Substitutions at the interface of a minibinder with m7GpppX diphosphatase

The target was m7GpppX diphosphatase from Ascomycota, with the sequence: MASDEAHDLTSVESVQLIRQFQFEKVLNHDTRSKSINILGTINSTPAIVTAEKTAFAAHDEAAIANLLTVENGFPSIRLLDRNDIYRWYMAVLVQDLETSPGAKVSLIWPATKTHVEKYGKQRRRVIRETPELYRKILLPYIEKMRGDRIQWVYNILSHKVEADRIVYENPDPQQGFILLPDLKWDRTTMDSVYLVAIVHRRDIASIRDLNKSHIAWLKSVHSEIIQAATQTYTVISATQLRVYVHYLPSYYHFHIHVTNVEHDAGDGAAVGKAIMLSDLIARLEEMSDEVYGFANSTFTYLLGENSELWKDAYASVID

The starting design, a 64-residue minibinder, had the sequence: MDVKEIIIRFKFELDDDNPDLTPDEYFKLIRKNFKYGYLSEIIKEYNLTLEEFIEAFKELLEER

Co-folded model of the target and the binder:
């Protein structure tokens, strides 16, 4: 029996729905992405509207070539100031729903309490993780985050999956690694190169498991990564690559990020997240500790207040 | 490869660089990477549509 398929709102009804939105407050405004998340109601039911201003179509040279025309670019433009050979303007960009829309908009209706929390600004904390806090809080957390949760890593390392995407492999079970593209890289734009090196050994979950006995291995891995990347992507010089690790990583099997310096890695390359592999090696070399390594070090990083680690562990320990 | 595993990997790789994404932001990044990125090659190899991938990703976001 066919469903009553006329139950869905039509395109016209969906457009009219968002017009009924009654503003309550701004949940978040991100000036970097030029986006806003707004809470309100439609028919007395909570709704969330998101809006993001569109970017210039830099990939479309015909559109760029016509950017300064009245008809196809700036229908209105006004001189604000000039100083010798410099002139500054304010302009209205031509907008057309089909070819040059001004914004991308979404509607969530009905919105739940979970949506309202997720679409709000997440506050962050600076965590100074001492060796005592690592052992008490992080180590139990890390143990829960391994095993079945990272089975996909083991499937890559065993060539069950992604074998045809491997850029380079040193197959040694202790010293080796697989180098492959991050899924976010298009594999053609060389300024945006993004590779991940996943080590074969399973005894290193994070930088916390590194000590002086690993220095020679880490130097070898670093050198092999640079050689493999530059030999595969010959337009890239060794000095155009960032080779870094995360603390905290998103998964607890030691892996190394390799990006072109021109790649915008966002928060993934920020202070309190990314650490250059060469700086970790130097820190191990300079350390007086011959036994524990980074397990006995302090690391400082950013942690969101909505994370499990904050809510269930750090919040009760840190005032 | 299990479709679920590639979705899990992609989520971890998104989370590496973009903490605290909203569901809407995840779907924007999926659409961008489907059109211009390596993800489109993977989706094609599994004979998935973009809508099927997004639906499977929604299921991952809702698991507890």
């Amino acid at each position: 029996m066919a469903s009553d398929e006329a139950h869905d709102l039509t395109s016209v009804e969906s457009v009219q729905l968002i017009r009924q939105f009654q503003f309550e407050k701004v949940l978040n405004h991100d000036t970097r992405s030029k986006s806003i998340n707004i809470l309100g109601t439609i028919n007395s039911t909570p709704a969330i509207v998101t809006a993001e201003k569109t970017a210039f179509a830099a990939h479309d040279e015909a559109a760029i070539a016509n950017l300064l025309t009245v008809e196809n670019g700036f229908p209105s433009i006004r001189l604000l100031d000039r100083n010798d050979i410099y002139r500054w303007y304010m302009a209205v960009l031509v907008q057309d729903l089909e070819t040059s829309p001004g914004a991308k908009v979404s509607l969530i209706w009905p919105a739940t309490k979970t949506h309202v929390e997720k679409y709000g600004k997440q506050r962050r904390r600076v965590i100074r993780e001492t060796p005592e806090l690592y052992r008490k809080i992080l180590l139990p957390y890390i143990e829960k985050m391994r095993g079945d949760r990272i089975q996909w890593v083991y499937n890559i390392l065993s060539h069950k999956v992604e074998a045809d995407r491997i850029v380079y492999e040193n197959p040694d079970p202790q010293q080796g690694f697989i180098l492959l593209p991050d899924l976010k890289w298009d594999r053609t734009t060389m300024d945006s190169v993004y590779l991940v090196a996943i080590v074969h050994r399973r005894d290193i979950a994070s930088i916390r498991d590194l000590n002086k006995s690993h220095i020679a291995w880490l130097k070898s891995v670093h050198s092999e990564i640079i050689q493999a990347a530059t030999q595969t992507y010959t337009v890239i010089s060794a000095t155009q690559l960032r080779v870094y690790v995360h603390y905290l990583p998103s998964y607890y099997h030691f892996h190394i990020h390799v990006t072109n310096v021109e790649h915008d890695a966002g928060d993934g390359a920020a202070v309190g997240k990314a650490i250059m592999l060469s700086d970790l090696i130097a820190r191990l070399e300079e350390m007086s500790d011959e036994v524990y390594g980074f397990a006995n070090s302090t690391f400082t990083y950013l942690l969101g207040e909505n994370s499990e680690l904050w809510k269930d562990a750090y919040a009760s320990v840190i005032d | 490869m299990d479709v679920k595993e590639i979705i899990i990997r992609f989520k971890f790789e998104l989370d590496d660089d973009n903490p605290d994404l909203t569901p809407d932001e995840y779907f924007k990044l999926i659409r961008k990477n489907f059109k211009y990125g390596y993800l489109s090659e993977i989706i094609k190899e599994y004979n998935l549509t973009l809508e099927e991938f997004i639906e499977a990703f929604k299921e991952l976001l809702e698991e507890r």

All structures and outcomes described here were computed, and no affinity was measured.

The first variant carried Lys28→Asn and Glu45→Ser, and its predicted binding held steady against the starting design, which served as the initial reference. In the binder's second helix, Lys28 had formed a salt bridge with target Glu52, whereas Asn28 only grazed target Lys104. In the third helix, Glu45 had paired with target Arg165 while lying near the like charge of target Asp164, and Ser45 made no lasting contact. Both salt bridges therefore seemed dispensable, and the reference was kept.

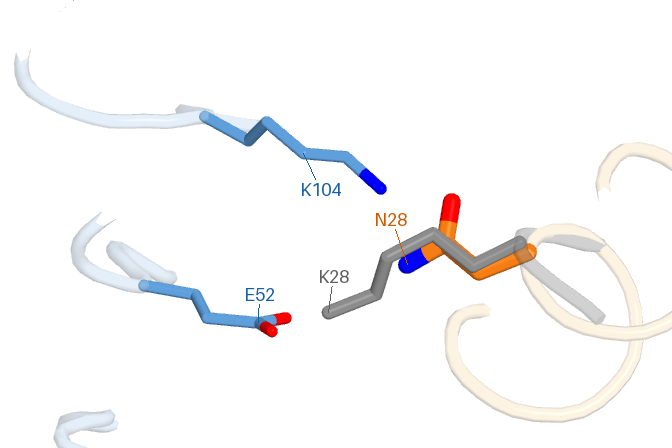
Lys28→Asn beside target Glu52 and Lys104, with the old side chain in gray, the new one in orange and the target's residues in blue. In every panel, a dashed line is a polar contact in that particular model; the text counts only contacts that most of the models share.

With Leu14→Glu, in the binder's first helix, the modelled complex was likely looser than with the reference. Leu14 had rested against target Lys184, but the glutamate hardly reached that lysine and formed no salt bridge with it. Binder Phe10 also lost its contact with target Leu183, among other shifts. A leucine against the hydrocarbon part of the lysine was apparently worth more than an unpaired charge, and the substitution was dropped.

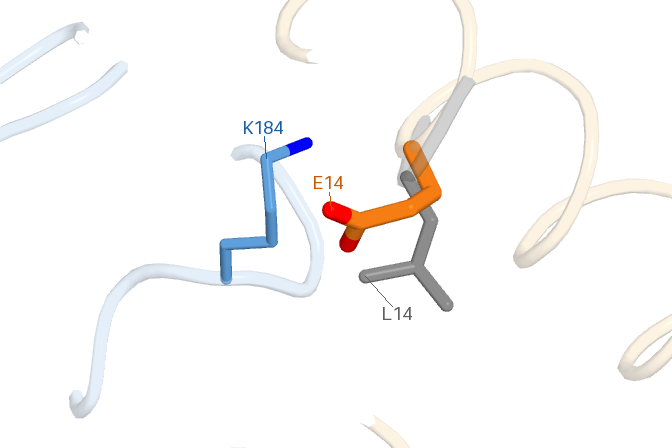
Leu14→Glu beside target Lys184.

The combination of Leu39→Lys and Glu45→Tyr, both in the third helix, was predicted to weaken the interaction. Leu39 had lightly touched target Leu183, and Lys39 found no regular partner. Tyr45 gave up the salt bridge to target Arg165 but lay against it and hydrogen-bonded to target Asp164. Nearby, binder Arg9 lost its hydrogen bond to the backbone of target Pro181. Since position 45 had tolerated serine, placing a charge at the formerly hydrophobic position 39 was a plausible cause, although it was not tested alone. Neither substitution was retained.

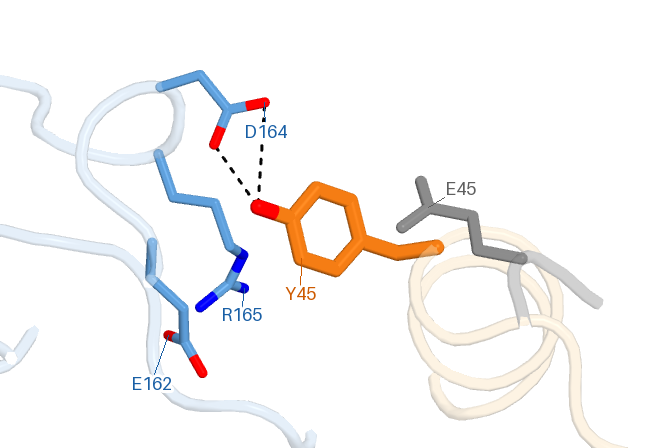
Glu45→Tyr with target Glu162, Asp164 and Arg165, the old binder being superimposed on the new pose.

For Tyr38→Glu with Glu45→Gln, the finding was that predicted binding stayed about the same. Tyr38, in the third helix, had lain against target Arg165, Pro181, Leu183 and Arg187 and hydrogen-bonded to Arg165. Glu38 lost most of this contact but kept the backbone hydrogen bond to target Trp185 and formed a salt bridge with Arg187, which may have compensated. Gln45 did not engage the target consistently. The reference remained in place.

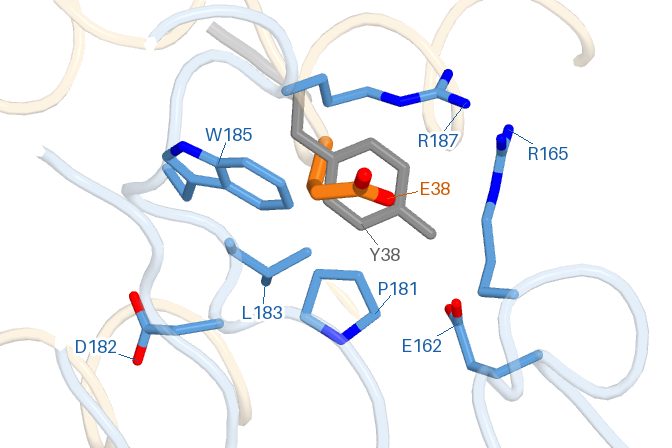
Tyr38→Glu among target residues including Arg165, Pro181, Leu183, Trp185 and Arg187.

The complex bearing Arg9→Lys and Glu45→Lys was expected to be about as tight as the reference. In the first helix, Lys9 preserved the arginine's salt bridge to target Glu162 and its contacts with target Trp152 and Ile156, but not those with Leu183 and the Pro181 backbone. Reversing the charge at position 45 moved its salt bridge from target Arg165 to Asp164. With opposite charges adjacent on the target, that position could apparently find a partner with either sign. The variant was not carried forward.

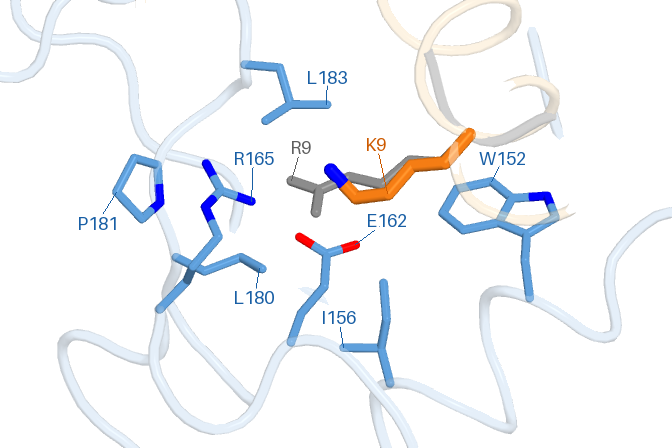
Arg9→Lys among target residues including Trp152, Ile156, Glu162, Arg165 and Pro181.

Ile6→Leu, in the first helix, left the computed interaction essentially unchanged. Isoleucine had only brushed target Glu162 and Leu183, and leucine made similarly faint contact with Leu183. An exchange between hydrophobic isomers at the edge of the interface presumably offered little to gain or lose, and Ile6 was kept.

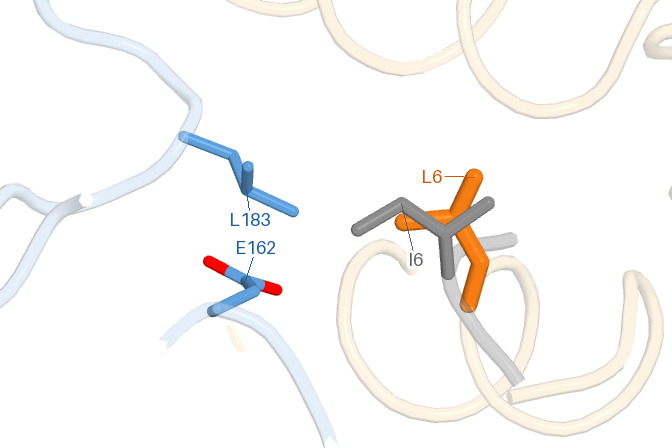
Ile6→Leu beside target Glu162 and Leu183.

When Asp17→Glu and Asp20→Glu were made together, predicted binding improved. Asp17, at the end of the first helix, had formed a salt bridge with target Lys184 and a hydrogen bond with target Tyr194. Glu17, longer by a methylene group, kept the salt bridge, hydrogen-bonded instead to target His263, touched Ala265 and made a backbone hydrogen bond with Asp267. The backbone of binder Asp15 and Asp16 also engaged target Lys273, although some hydrogen bonds to target His246 and Ser250 were lost. In the following loop, Glu20 stayed against target Gln122 without the aspartate's hydrogen bond. The contacts suggested a benefit from the longer reach at position 17, but this variant did not separate the two substitutions. It became the reference.

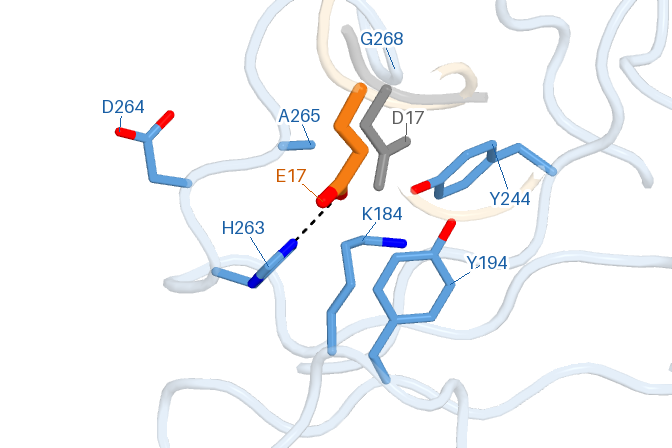
Asp17→Glu among target residues including Lys184, Tyr194, His263 and Ala265.

With Ile8→Lys and Glu41→Ala, the modelled complex was likely far looser than the new reference. Ile8, in the first helix, had skimmed target Arg149 and Trp152, and Lys8 did no more than skim these and target Asp148. Ala41 removed the third helix's salt bridge to target Arg187, and the recently gained backbone bonds to target Lys273 also disappeared. Both the lost ion pair and a positive charge near Arg149 could have contributed, but their shares were unresolved. The variant was discarded.

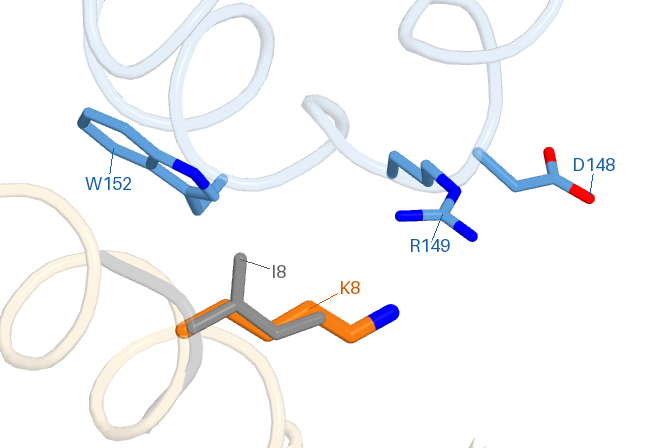
Ile8→Lys beside target Asp148, Arg149 and Trp152.

Pairing Arg9→Lys with Pro19→Ala had little effect on the predicted interaction. Lys9 again held the salt bridge to target Glu162 and the contact with Trp152 while losing the hydrogen bond to target Pro181, which suggested that a long cationic side chain sufficed. In the loop, Ala19 remained against target Asp267 and added a backbone hydrogen bond to it, consistent with alanine having the amide hydrogen that proline lacks. Neither substitution was adopted.

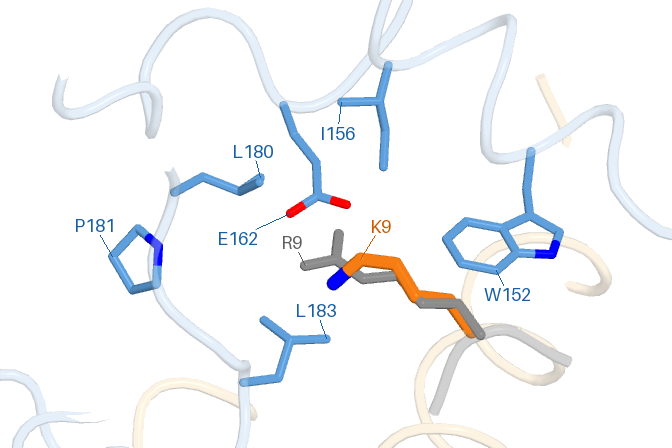
Arg9→Lys among target residues including Trp152, Ile156, Glu162, Pro181 and Leu183.

The result for Thr22→Trp was that predicted binding deteriorated. Threonine at this loop position had contacted target Tyr119, and the much larger indole found no additional partner. Meanwhile, binder Glu20 lost contact with target Gln122, and binder Asp15 lost its backbone bond to target Lys273. The added bulk may have disturbed the seating of the loop, and Thr22 was retained.

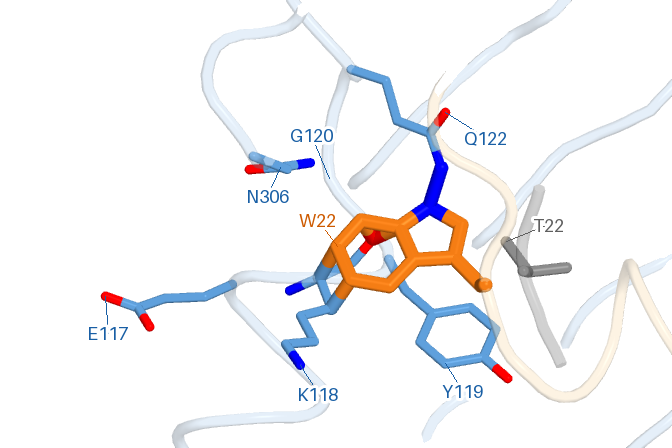
Thr22→Trp among target residues including Lys118, Tyr119, Gln122 and Asn306.

The complex bearing Leu14→Trp was expected to be looser than the reference. Trp14 touched target Leu183 as well as Lys184, but binder Glu17 lost its salt bridge to that lysine, and the bond from binder Asp15 to target Lys273 was again absent. The large ring probably interfered with the neighbouring ion pair. Leucine, which had now fared better than both a charged and a bulky replacement, was kept.

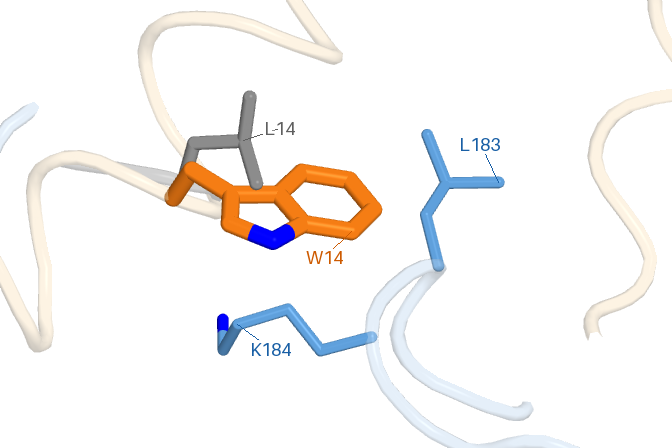
Leu14→Trp beside target Leu183 and Lys184.

Ile8→Trp was predicted to strengthen the interaction. Where isoleucine had made only marginal contact, the indole lay against target Arg149, and binder Phe12, one helical turn away, now met the same arginine. Aromatic faces pair well with arginine through stacking and cation–π attraction, which plausibly explained the gain. Further off, binder Tyr38 exchanged its hydrogen bond to target Arg165 for one to the Pro181 backbone, and binder Glu41 gained a salt bridge with Arg165. As the only substitution in the variant, Trp8 could be credited with the improvement, and it entered the reference.

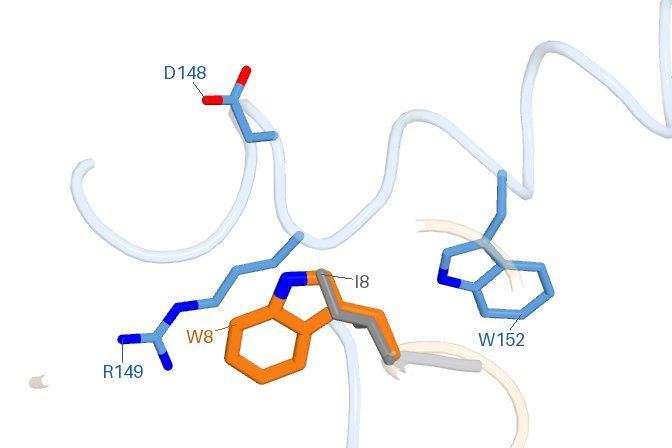
Ile8→Trp beside target Asp148, Arg149 and Trp152.

For Pro19→Glu with Asn33→Tyr, the outcome was an improvement in predicted binding. Glu19 kept the proline's contact with target Asp267, added a backbone hydrogen bond to it and formed a salt bridge with target Lys273, despite lying close to the aspartate's negative charge. In the second helix, Tyr33 rested against target Lys184 as asparagine had, while binder Leu14 lost contact with that residue. Ala19 had made a similar backbone bond without evident benefit, so the salt bridge, the aromatic ring or both were the likelier sources of the gain. Both substitutions were carried forward.

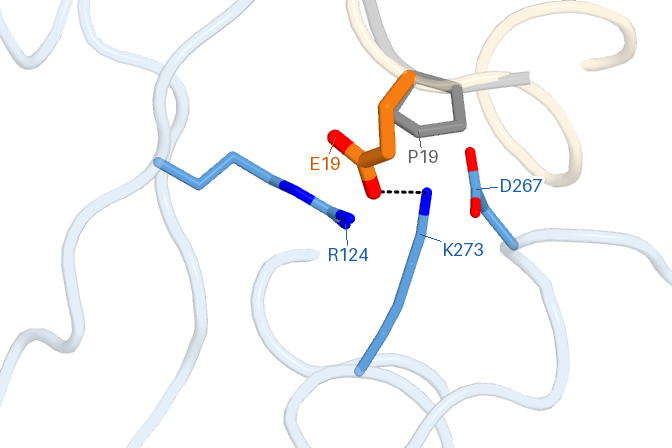
Pro19→Glu beside target Arg124, Asp267 and Lys273.

With Glu17→Asp and Tyr38→Asp, the modelled complex was likely looser than this updated reference. Asp17 kept the salt bridge to target Lys184 but no longer reached His263, hydrogen-bonding again to Tyr194. Asp38 gave up the tyrosine's hydrogen bonds to target Glu162 and Pro181. It formed salt bridges with target Arg165 and Arg187, but binder Glu41 lost its own to the same residues, so the new carboxylate seemed merely to displace an existing one. Either substitution could have caused the decline, and neither was kept.

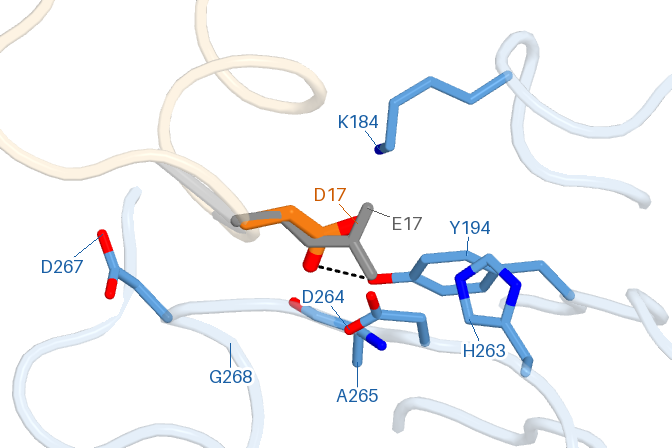
Glu17→Asp among target residues including Lys184, Tyr194, His263 and Asp267.

The best design overall thus combined Ile8→Trp, Asp17→Glu, Pro19→Glu, Asp20→Glu and Asn33→Tyr. It was predicted to bind far better than the starting design, and its interface was modelled with confidence.

Its sequence was: MDVKEIIWRFKFELDDENEELTPDEYFKLIRKYFKYGYLSEIIKEYNLTLEEFIEAFKELLEER

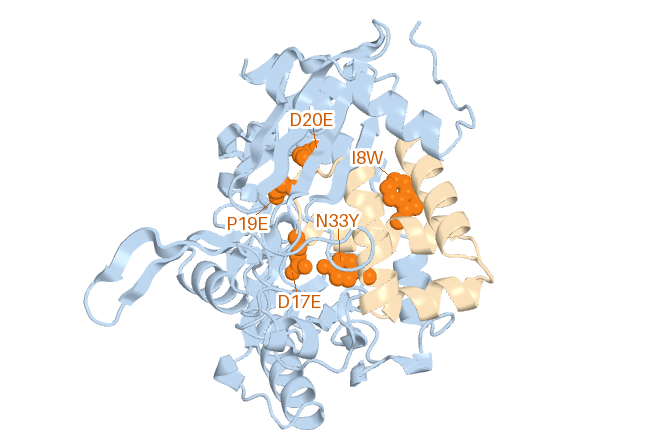
The whole final complex, with the target in pale blue, the binder in pale orange and the side chains that differ from the starting design as orange spheres.

Taken together, the predictions favored a binder whose first helix carried most of the interface. An aromatic side chain at position 8 suited target Arg149, and either arginine or lysine at position 9 served to pair with target Glu162 and cover Trp152. Binder Phe10 and Glu13 met target Leu183, Phe12 met target Trp152 and Tyr251, and Asp16 met target His246 and Ser250, although these positions were never varied. At the end of the helix and in the loop, the preferred design had glutamates at 17, 19 and 20, facing target Lys184 and His263, Lys273, and Gln122, respectively, together with tyrosine at 33 against Lys184. These preferences were established only in pairs. On the third helix, Tyr38 and an acidic residue at 41 complemented target Arg165 and Arg187, with glutamate also tolerated at 38, while positions 6, 28 and 45 accepted change.

The predictions argued against glutamate or tryptophan at position 14 and against tryptophan at 22. They also disfavored lysine at 39 with tyrosine at 45, aspartates at 17 and 38 together and, most strongly, lysine at 8 with loss of the acid at 41. In general, added size or charge appeared to help predicted binding where it engaged a target residue more fully while leaving the neighbouring salt bridges intact.